Side-chain swaps in an antibody Fv modelled against a Muribaculum DUF3791 protein

The target was a DUF3791 domain-containing protein from Muribaculum, possibly a single domain of it: MNTKLKKIGELLNICRKNRGLTQEEVGSMIGVQKAMVSKVENGLCVNFDTISRIAAALEVEPMVELKPVKKADKNIIDYVMTAIIEFAKRHRLTIKEASNYLNRFKGIDFLMEFYDVEHTLSFNDCVDDLTVVCQNNGGEIR

The starting antibody Fv had these heavy (HC) and light (LC) variable domains: VH: EVQLVESGGGLVQPGGSLRLSCAASEFDPDDDLMSWVRQAPGKGLEWVSVIMGSDITIYADSVKGRFTISRDNSKNTLYLQMNSLRAEDTGVYYCARSKRRTFYYWGQGTLVTVSS VL: DIQMTQSPSSLSASVGDRVTITCQASQDFHHRLNWYQQKPGKAPKLLIFDVSNLHTGVPSRFSASGSGTDFTFTISSLQPEDIATYYCHQSHLLKSTFGQGTRLEIK

Co-folded model of the target and the binder:
């Protein structure tokens, strides 16, 4: 489930309740059933047209911010691969062992989320951050 | 403007527990880290813990295993569960939010006193 | 971990004086060093971020510079309202650390 869809759904729920409307009433305004409004509010609808129509019925406009996605960005992929290699080197692991460890203990998630800061650091500093992240999230490598 | 308000401080005996809360007055989508920073009486600032967007948590060595940071995004609230409290945990606890790891919003703090 | 050694620990100066505070890191890092002001009984307040950038609303008499392991914070002409404790802060690593603080008083 996409956390951004869940967040948008929660905001639409708040907007609907602030206007004193039921899910059924909102559904009637845009020609959908209550169940569809419920799916949108719970983040279970990926159709942006439906999300926008509900928002318009509630007299709001969704604010959408685009960030570089993790897939397809060669620079981020190359950076993550190099960070895995440097982590393996520091901790005397194979590349496969380091990759599995970093993936399991939130290291890869951290690199993807904080690329804008981490890629400006030396790899020694990046590996320090990765070691701390993993330690605090179930990893035992120090 | 984001305002941060801490609560839950008080007097507690060694070995006791407290739960601190930090309520934000508004959502700021540019915030990247939510942190606790403490200050012992007459001493300097000490970073305690941070929580990130993917609920990745980091602790200072002095509190690791005893303190748990958490948050409820629907309420814009940050928590710090403090267990096995020691006298050296005494101090003012600040809630802070950062952009690119710089603390630009601070609460006014809540006092925790750990003494017999 | 990066240790931050701040000096002096306390300083007394006259209104109009130039005041300099130094901060030394235990290892070389890029540019995520910040300076905070804390007045008695109050929360810290951001003055300078990323070595030398003034935060919005901070008077131009405050400045900072540095690189590598050595960083300097300067008040060009001390004012009475500048009485506070000043902290450097490295946020280069996730386990961020503060200097010990410099208590500034006016003679």

The site was largely helical, with loop residues Lys106 and Leu121. It mixed hydrophobic side chains, including Phe110, Phe114, Val117, Val132 and Val133, with acids such as Glu113, Glu118, Asp125 and Asp129. Nothing was measured: the structures and all statements about binding were computed. Numbering is sequential along each chain, and residues without an HC or LC label belong to the target.

The first design combined HC F27D/I56E with LC R32V. The starting antibody, which served as the running best, had no reliable pose, so the old residues had no assignable contacts. The variant was a poorer predicted binder and also lacked a reliable pose. All three swaps shifted charge in the negative direction, which may have suited an acidic site badly.

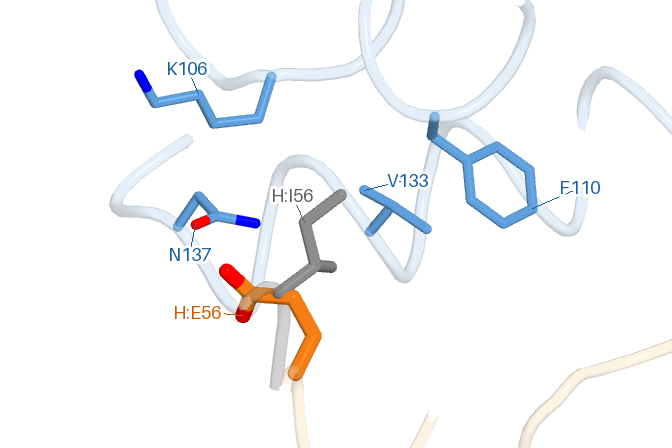
HC I56E beside target Lys106, Phe110, Val133 and Asn137, with the old side chain gray, the new one orange and target residues blue. Here and below, any dashes link polar atoms that lie close in one sampled model; the description keeps to bonds found in a majority of the models.

HC D32L replaced an aspartate in CDR-H1 whose partners were likewise unknown. Predicted binding stayed about level and the pose remained uncertain, so the swap was not kept.

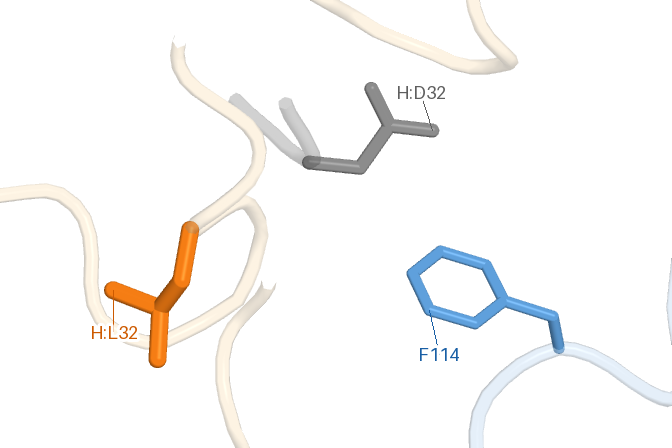
HC D32L with target Phe114.

Next, HC Y59K/R100G and LC L94S changed CDR-H2, CDR-H3 and CDR-L3, again without known contacts. The modelled interaction got weaker, and no dependable pose emerged to explain why.

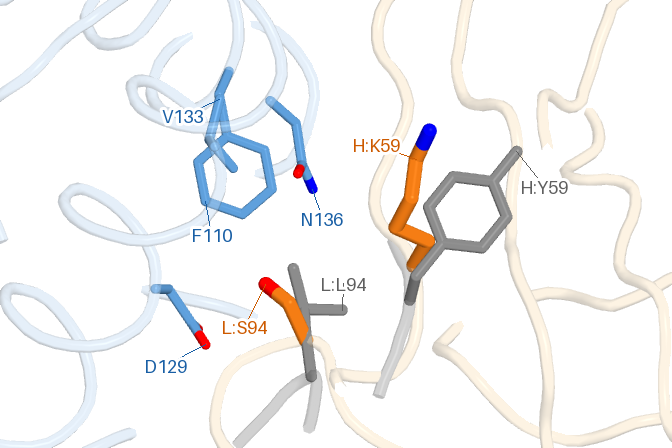
LC L94S and HC Y59K with target Phe110, Asp129, Val133 and Asn136.

HC S54Y/I56Y with LC L93R put tyrosines into CDR-H2 and a positive charge into CDR-L3 of the still unplaced antibody. This design was predicted to bind worse. Its placement was also uncertain, and no single swap could be blamed.

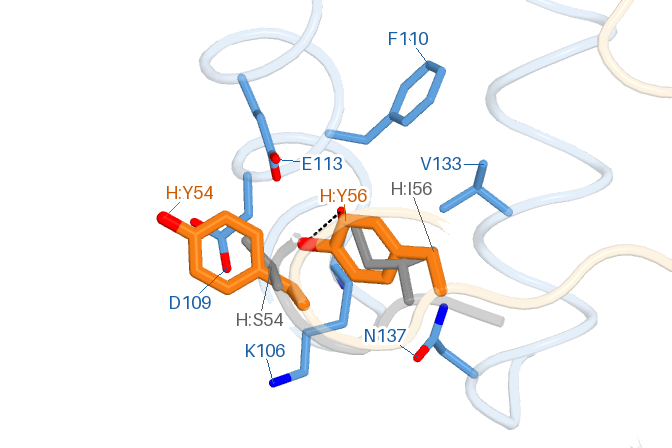
HC I56Y/S54Y with target Lys106, Asp109, Phe110 and Glu113.

LC L94V shortened a CDR-L3 leucine that had no established partner. The result was a better predicted binder and became the running best. A credible pose appeared, with LC Val94 against Phe110, Asp129 and Val132 and its backbone hydrogen-bonded to Asp129. The compact valine plausibly let the loop settle close to the helix while still covering hydrophobic surface.

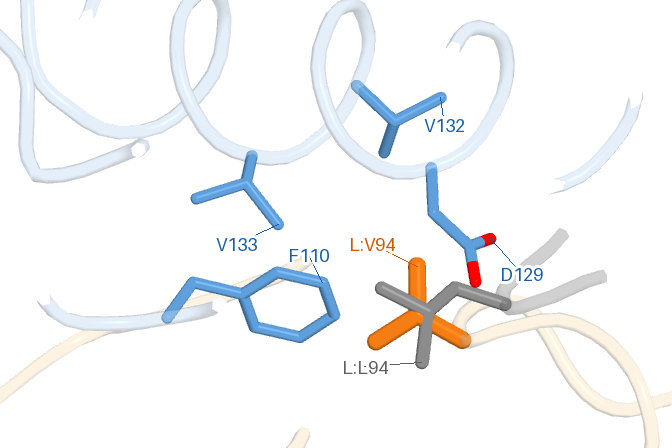
LC L94V with target Phe110, Asp129, Val132 and Val133.

HC Y59S removed the ring from a CDR-H2 residue whose backbone hydrogen-bonded to Asn136. The modelled interaction hardly changed, and tyrosine was retained. Serine made the same bond, although HC Gly53 lost its backbone bond to Glu113. A main-chain contact at HC position 59 apparently had little need of the ring.

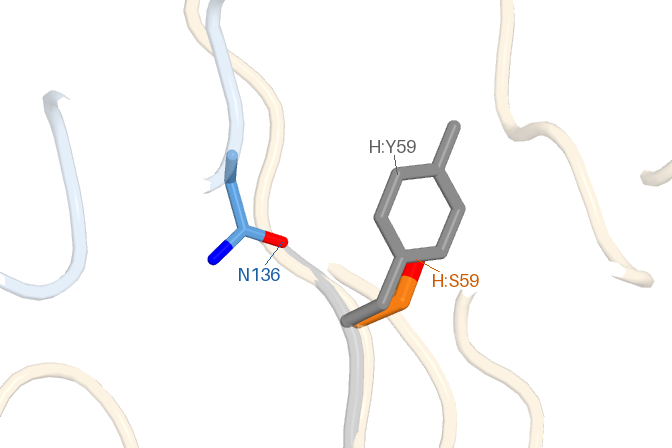
HC Y59S with target Asn136.

LC L93M exchanged a leucine that rested against Asp125. The design was predicted to bind about as well and was set aside. Methionine lay against the same aspartate, and presumably neither nonpolar side chain had much to offer a carboxylate.

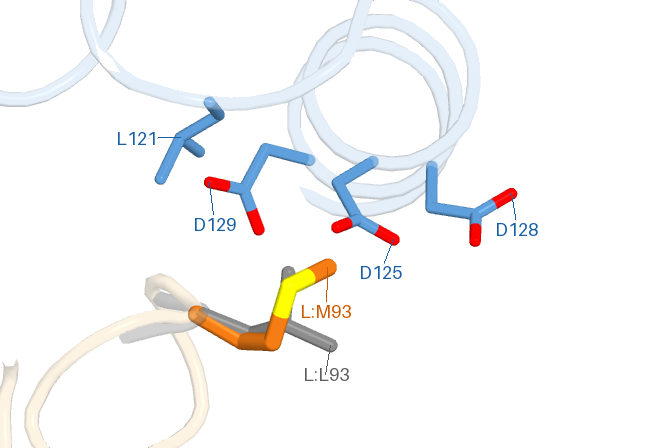
LC L93M with target Leu121, Asp125, Asp128 and Asp129.

In CDR-H3, HC R100L replaced an arginine that only grazed Asp116 and Val117. The modelled interaction got stronger, and the swap was carried forward. HC Leu100 packed against Val117, while LC Arg32 gained a hydrogen bond to Thr120. The arginine had formed no salt bridge despite the nearby acid, so a hydrophobic side chain probably made better use of the position.

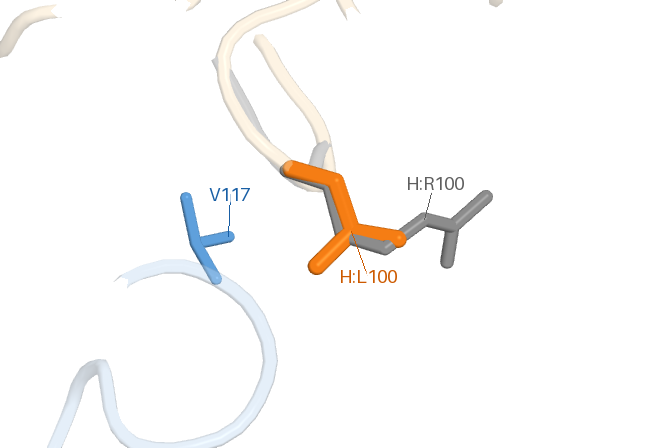
HC R100L with target Val117, the old binder superposed on the new pose.

HC L33V/I58V and LC R32Y were then made together. HC Leu33 had contacted Phe114, and HC Ile58 had spanned Val132, Val133 and Asn136. LC Arg32 had lain on Val117 and hydrogen-bonded to Thr120. This combination was predicted to bind better and became the running best. HC Val33 kept Phe114, HC Val58 kept only Val133, and LC Tyr32 kept Val117 without the hydrogen bond. HC Leu100 lost its packing on Val117, and framework HC Lys64 came near the similarly charged Arg142. These contacts did not explain the gain, and no swap could be credited alone.

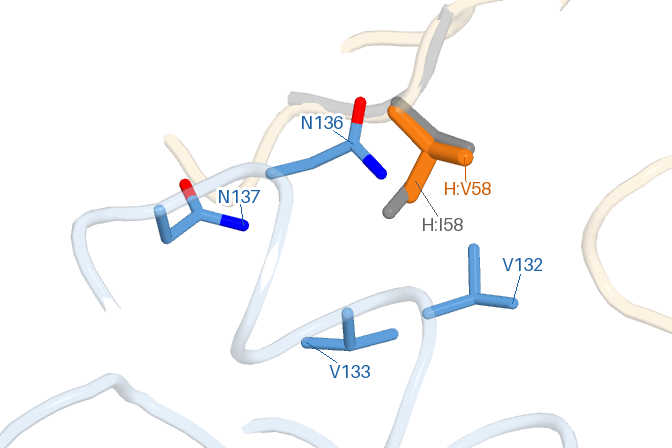
HC I58V with target Val132, Val133, Asn136 and Asn137.

HC G53D/T57S with LC L93A altered a glycine that skimmed Glu113, a threonine whose backbone bonded to Asn137, and the leucine on Asp125. The outcome was a poorer predicted binder. HC Ser57 preserved the backbone bond, but LC Ala93 only brushed Asp129. HC Asp53 gained a backbone bond to Glu113 while bringing its own negative charge close to that acid. Repulsion was a likely cost, though hydrogen bonds from HC Asp55 to Lys106 and LC Gln27 to Asp125 also disappeared.

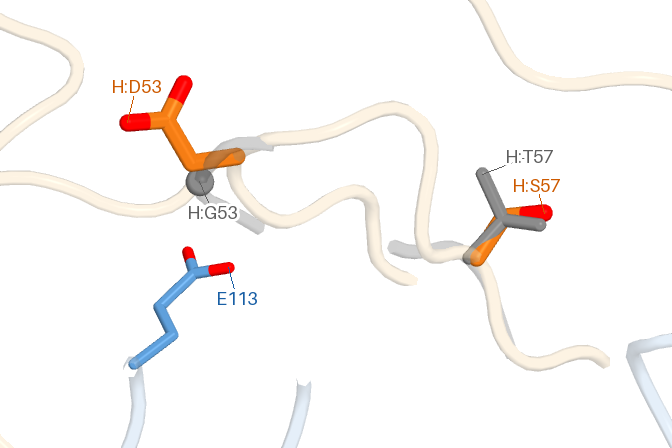
HC T57S/G53D with target Glu113, the old binder superposed on the new pose.

Another design joined HC G53S/R101Y to LC Y32R. HC Gly53 had lightly touched Glu113, LC Tyr32 had covered Val117, and HC Arg101 had contacted Val117 and formed salt bridges with Glu118 and Asp129. The modelled interaction weakened. HC Ser53 hydrogen-bonded to Glu113, and HC Tyr101 lay on Phe114 and Val117 with a hydrogen bond to Glu118. However, the salt bridges were gone, LC Arg32 scarcely reached Val117, and CDR-H2 lost its backbone bonds to Lys106. Any of these losses could have outweighed the new contacts.

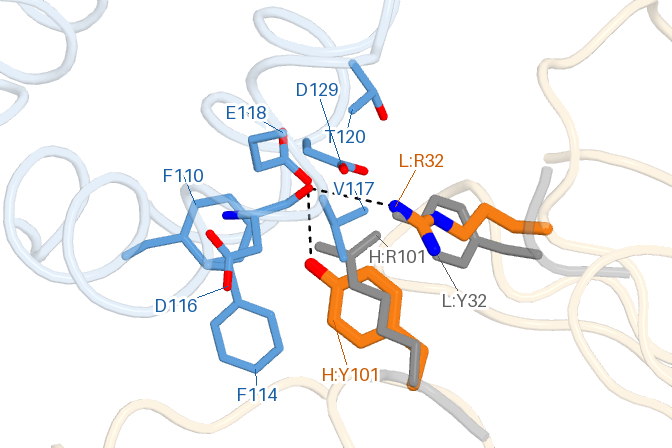
HC R101Y and LC Y32R with target Phe114, Val117, Glu118 and Asp129, the old binder superposed on the new pose.

HC M52A/R101Y was combined with LC L93R. HC Met52 had packed against Phe110 and Phe114, HC Arg101 had paired with Glu118 and Asp129, and LC Leu93 had leaned on Asp125. The design was a better predicted binder, and all three swaps entered the running best. HC Ala52 retained Phe114, while HC Tyr101 covered Phe110, Phe114 and Val117 and hydrogen-bonded to Glu118. LC Arg93 lay along Leu121 and formed salt bridges with Asp125 and Asp129. HC Leu100 also settled onto Phe114 and Val117.

The tyrosine and arginine swaps had each appeared in a poorer predicted binder, so context probably mattered. Here LC Arg93 may have taken over the pairing with Asp129, while the small alanine left room for the tyrosine ring. Their separate contributions were not established.

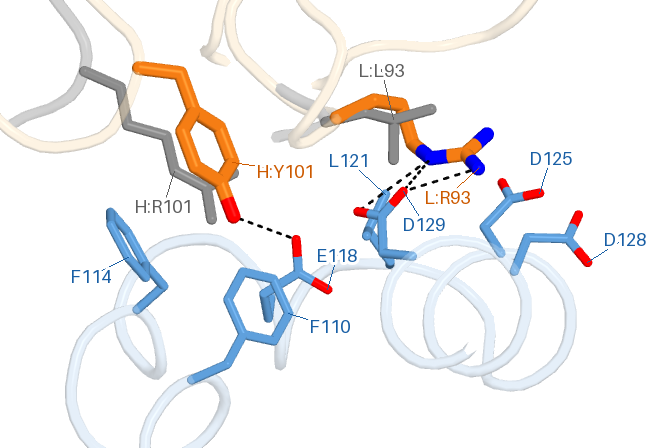
HC R101Y and LC L93R with target Phe110, Phe114, Glu118, Asp125 and Asp129, the old binder superposed on the new pose.

HC S54T added a methyl group to a CDR-H2 residue that bonded to Lys106 through its backbone. Predicted binding was essentially unchanged, and serine stayed. Threonine kept that bond, consistent with a contact that depended on the main chain.

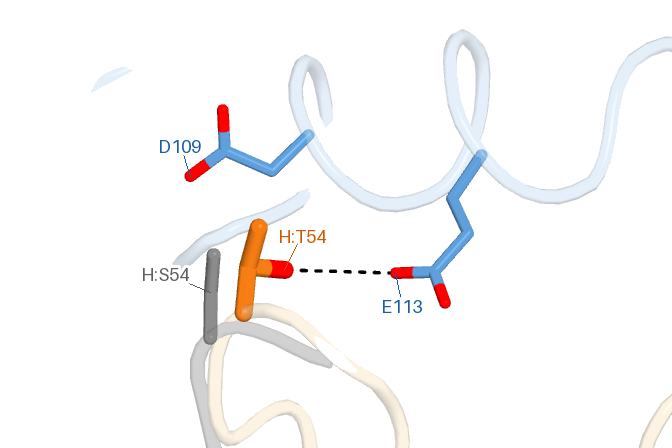
HC S54T with target Asp109 and Glu113.

HC L100R restored the original arginine in place of the leucine now lying on Phe114 and Val117. This design was predicted to bind far worse. The arginine found no stable partner, and neighboring HC Tyr101 lost both Phe110 and its hydrogen bond to Glu118. The leucine therefore seemed to cover the hydrophobic patch and also help position the rest of CDR-H3.

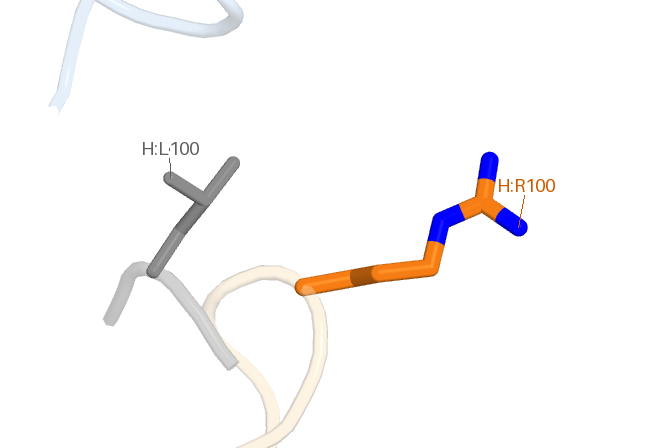
HC L100R, the old binder superposed on the new pose, with no target residue close enough to be drawn.

HC E26L/V33R/Y101W changed a glutamate with no lasting target contact, the valine on Phe114, and the tyrosine spanning Phe110, Phe114, Val117 and Glu118. The modelled interaction got much weaker. HC Leu26 remained unengaged, HC Arg33 still met Phe114, and HC Trp101 kept only Phe114, losing the bond to Glu118. HC Leu100 also came off the patch. Crowding by the larger arginine or tryptophan, or a charge beside the phenylalanine, may have displaced CDR-H3.

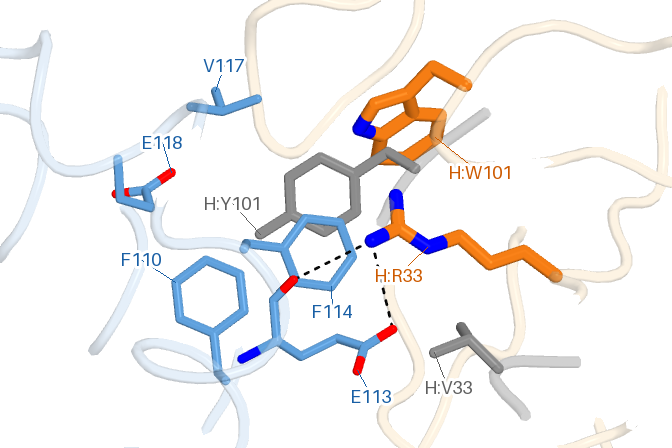
HC Y101W/V33R with target Phe110, Glu113, Phe114, Val117 and Glu118.

HC D55G removed the side chain of a residue whose backbone bonded to Lys106. The design was a comparable predicted binder and was not adopted. Glycine only brushed Lys106 and Asn137, and HC Ser54 switched its hydrogen bonding from Lys106 to Glu113. This part of CDR-H2 appeared able to trade polar partners at little cost.

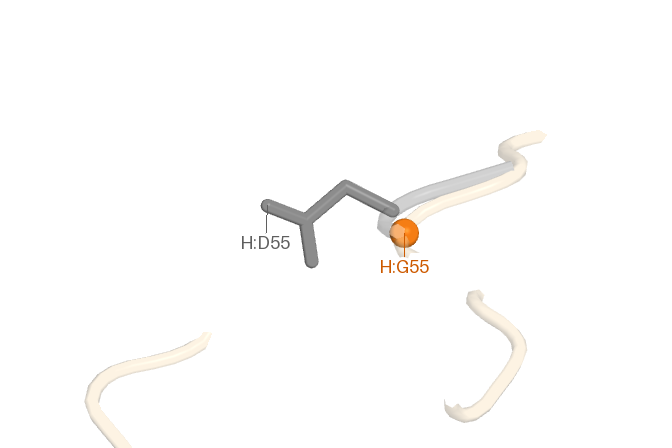
HC D55G, the old binder superposed on the new pose, with no target residue near enough to be shown.

HC D31P/T57I was paired with LC Y32R. HC Asp31 had no persistent contact, and HC Thr57 bonded to Asn137 through backbone and side chain. LC Tyr32 lay on Val117 and Thr120 and hydrogen-bonded to the Asp116 backbone. The variant was predicted to bind worse and was dropped. HC Pro31 made no contact, and HC Ile57, lacking a hydroxyl, kept only the backbone bond. LC Arg32 retained Asp116 and Val117 but lost Thr120, as did LC His92. Thinner contact at Asn137 and Thr120 was a plausible cause, though proline may also have altered CDR-H1.

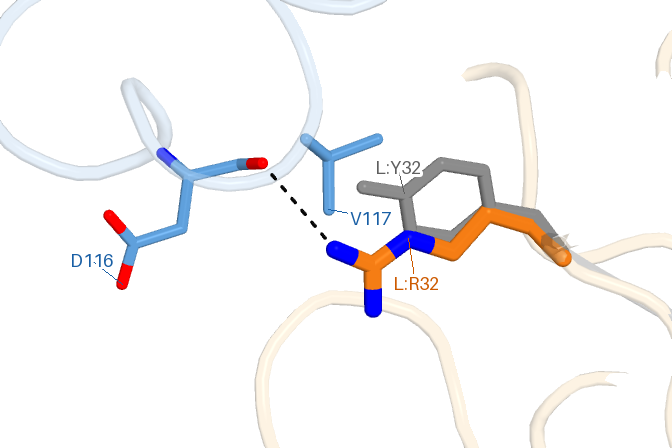
LC Y32R with target Asp116 and Val117, the old binder superposed on the new pose.

The best design overall carried HC L33V/M52A/I58V/R100L/R101Y and LC R32Y/L93R/L94V. It had a confidently modelled interface and was a far better predicted binder than the start: VH: EVQLVESGGGLVQPGGSLRLSCAASEFDPDDDVMSWVRQAPGKGLEWVSVIAGSDITVYADSVKGRFTISRDNSKNTLYLQMNSLRAEDTGVYYCARSKLYTFYYWGQGTLVTVSS VL: DIQMTQSPSSLSASVGDRVTITCQASQDFHHYLNWYQQKPGKAPKLLIFDVSNLHTGVPSRFSASGSGTDFTFTISSLQPEDIATYYCHQSHRVKSTFGQGTRLEIK

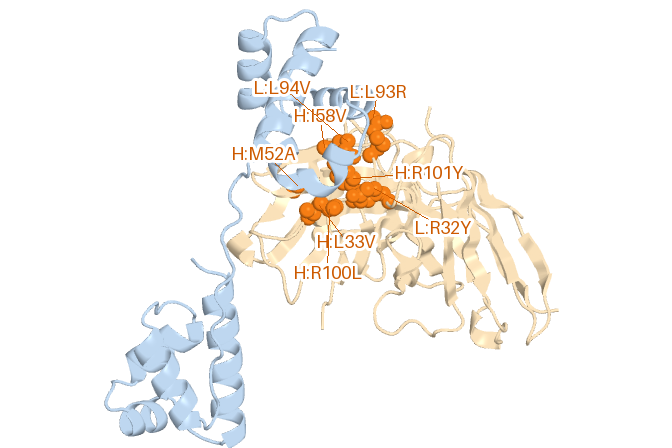
The whole final complex, with the target pale blue, the binder pale orange and side chains that differ from the start as orange spheres.

The predictions favored hydrophobic cover for the target's Phe110, Phe114 and Val117, and positive charge directed at Asp125 and Asp129. Single swaps gave the clearest support to leucine at HC 100, on Phe114 and Val117, and to compact valine at LC 94, beside Phe110 and Val133. Combined swaps supported tyrosine at HC 101, whose hydroxyl could reach Glu118, arginine at LC 93, tyrosine at LC 32, and small nonpolar residues at HC 33, 52 and 58. CDR-H2 added mostly backbone bonds to Lys106, Glu113, Asn136 and Asn137, and tolerated the single swaps tried at HC 54, 55 and 59.

The predictions argued most firmly against arginine at HC 100, despite the acidic surroundings. Less certainly, because these came with other swaps, they disfavored an acid at HC 53 facing Glu113, arginine at HC 33 or LC 32, tryptophan at HC 101, and loss of the hydroxyl at HC 57.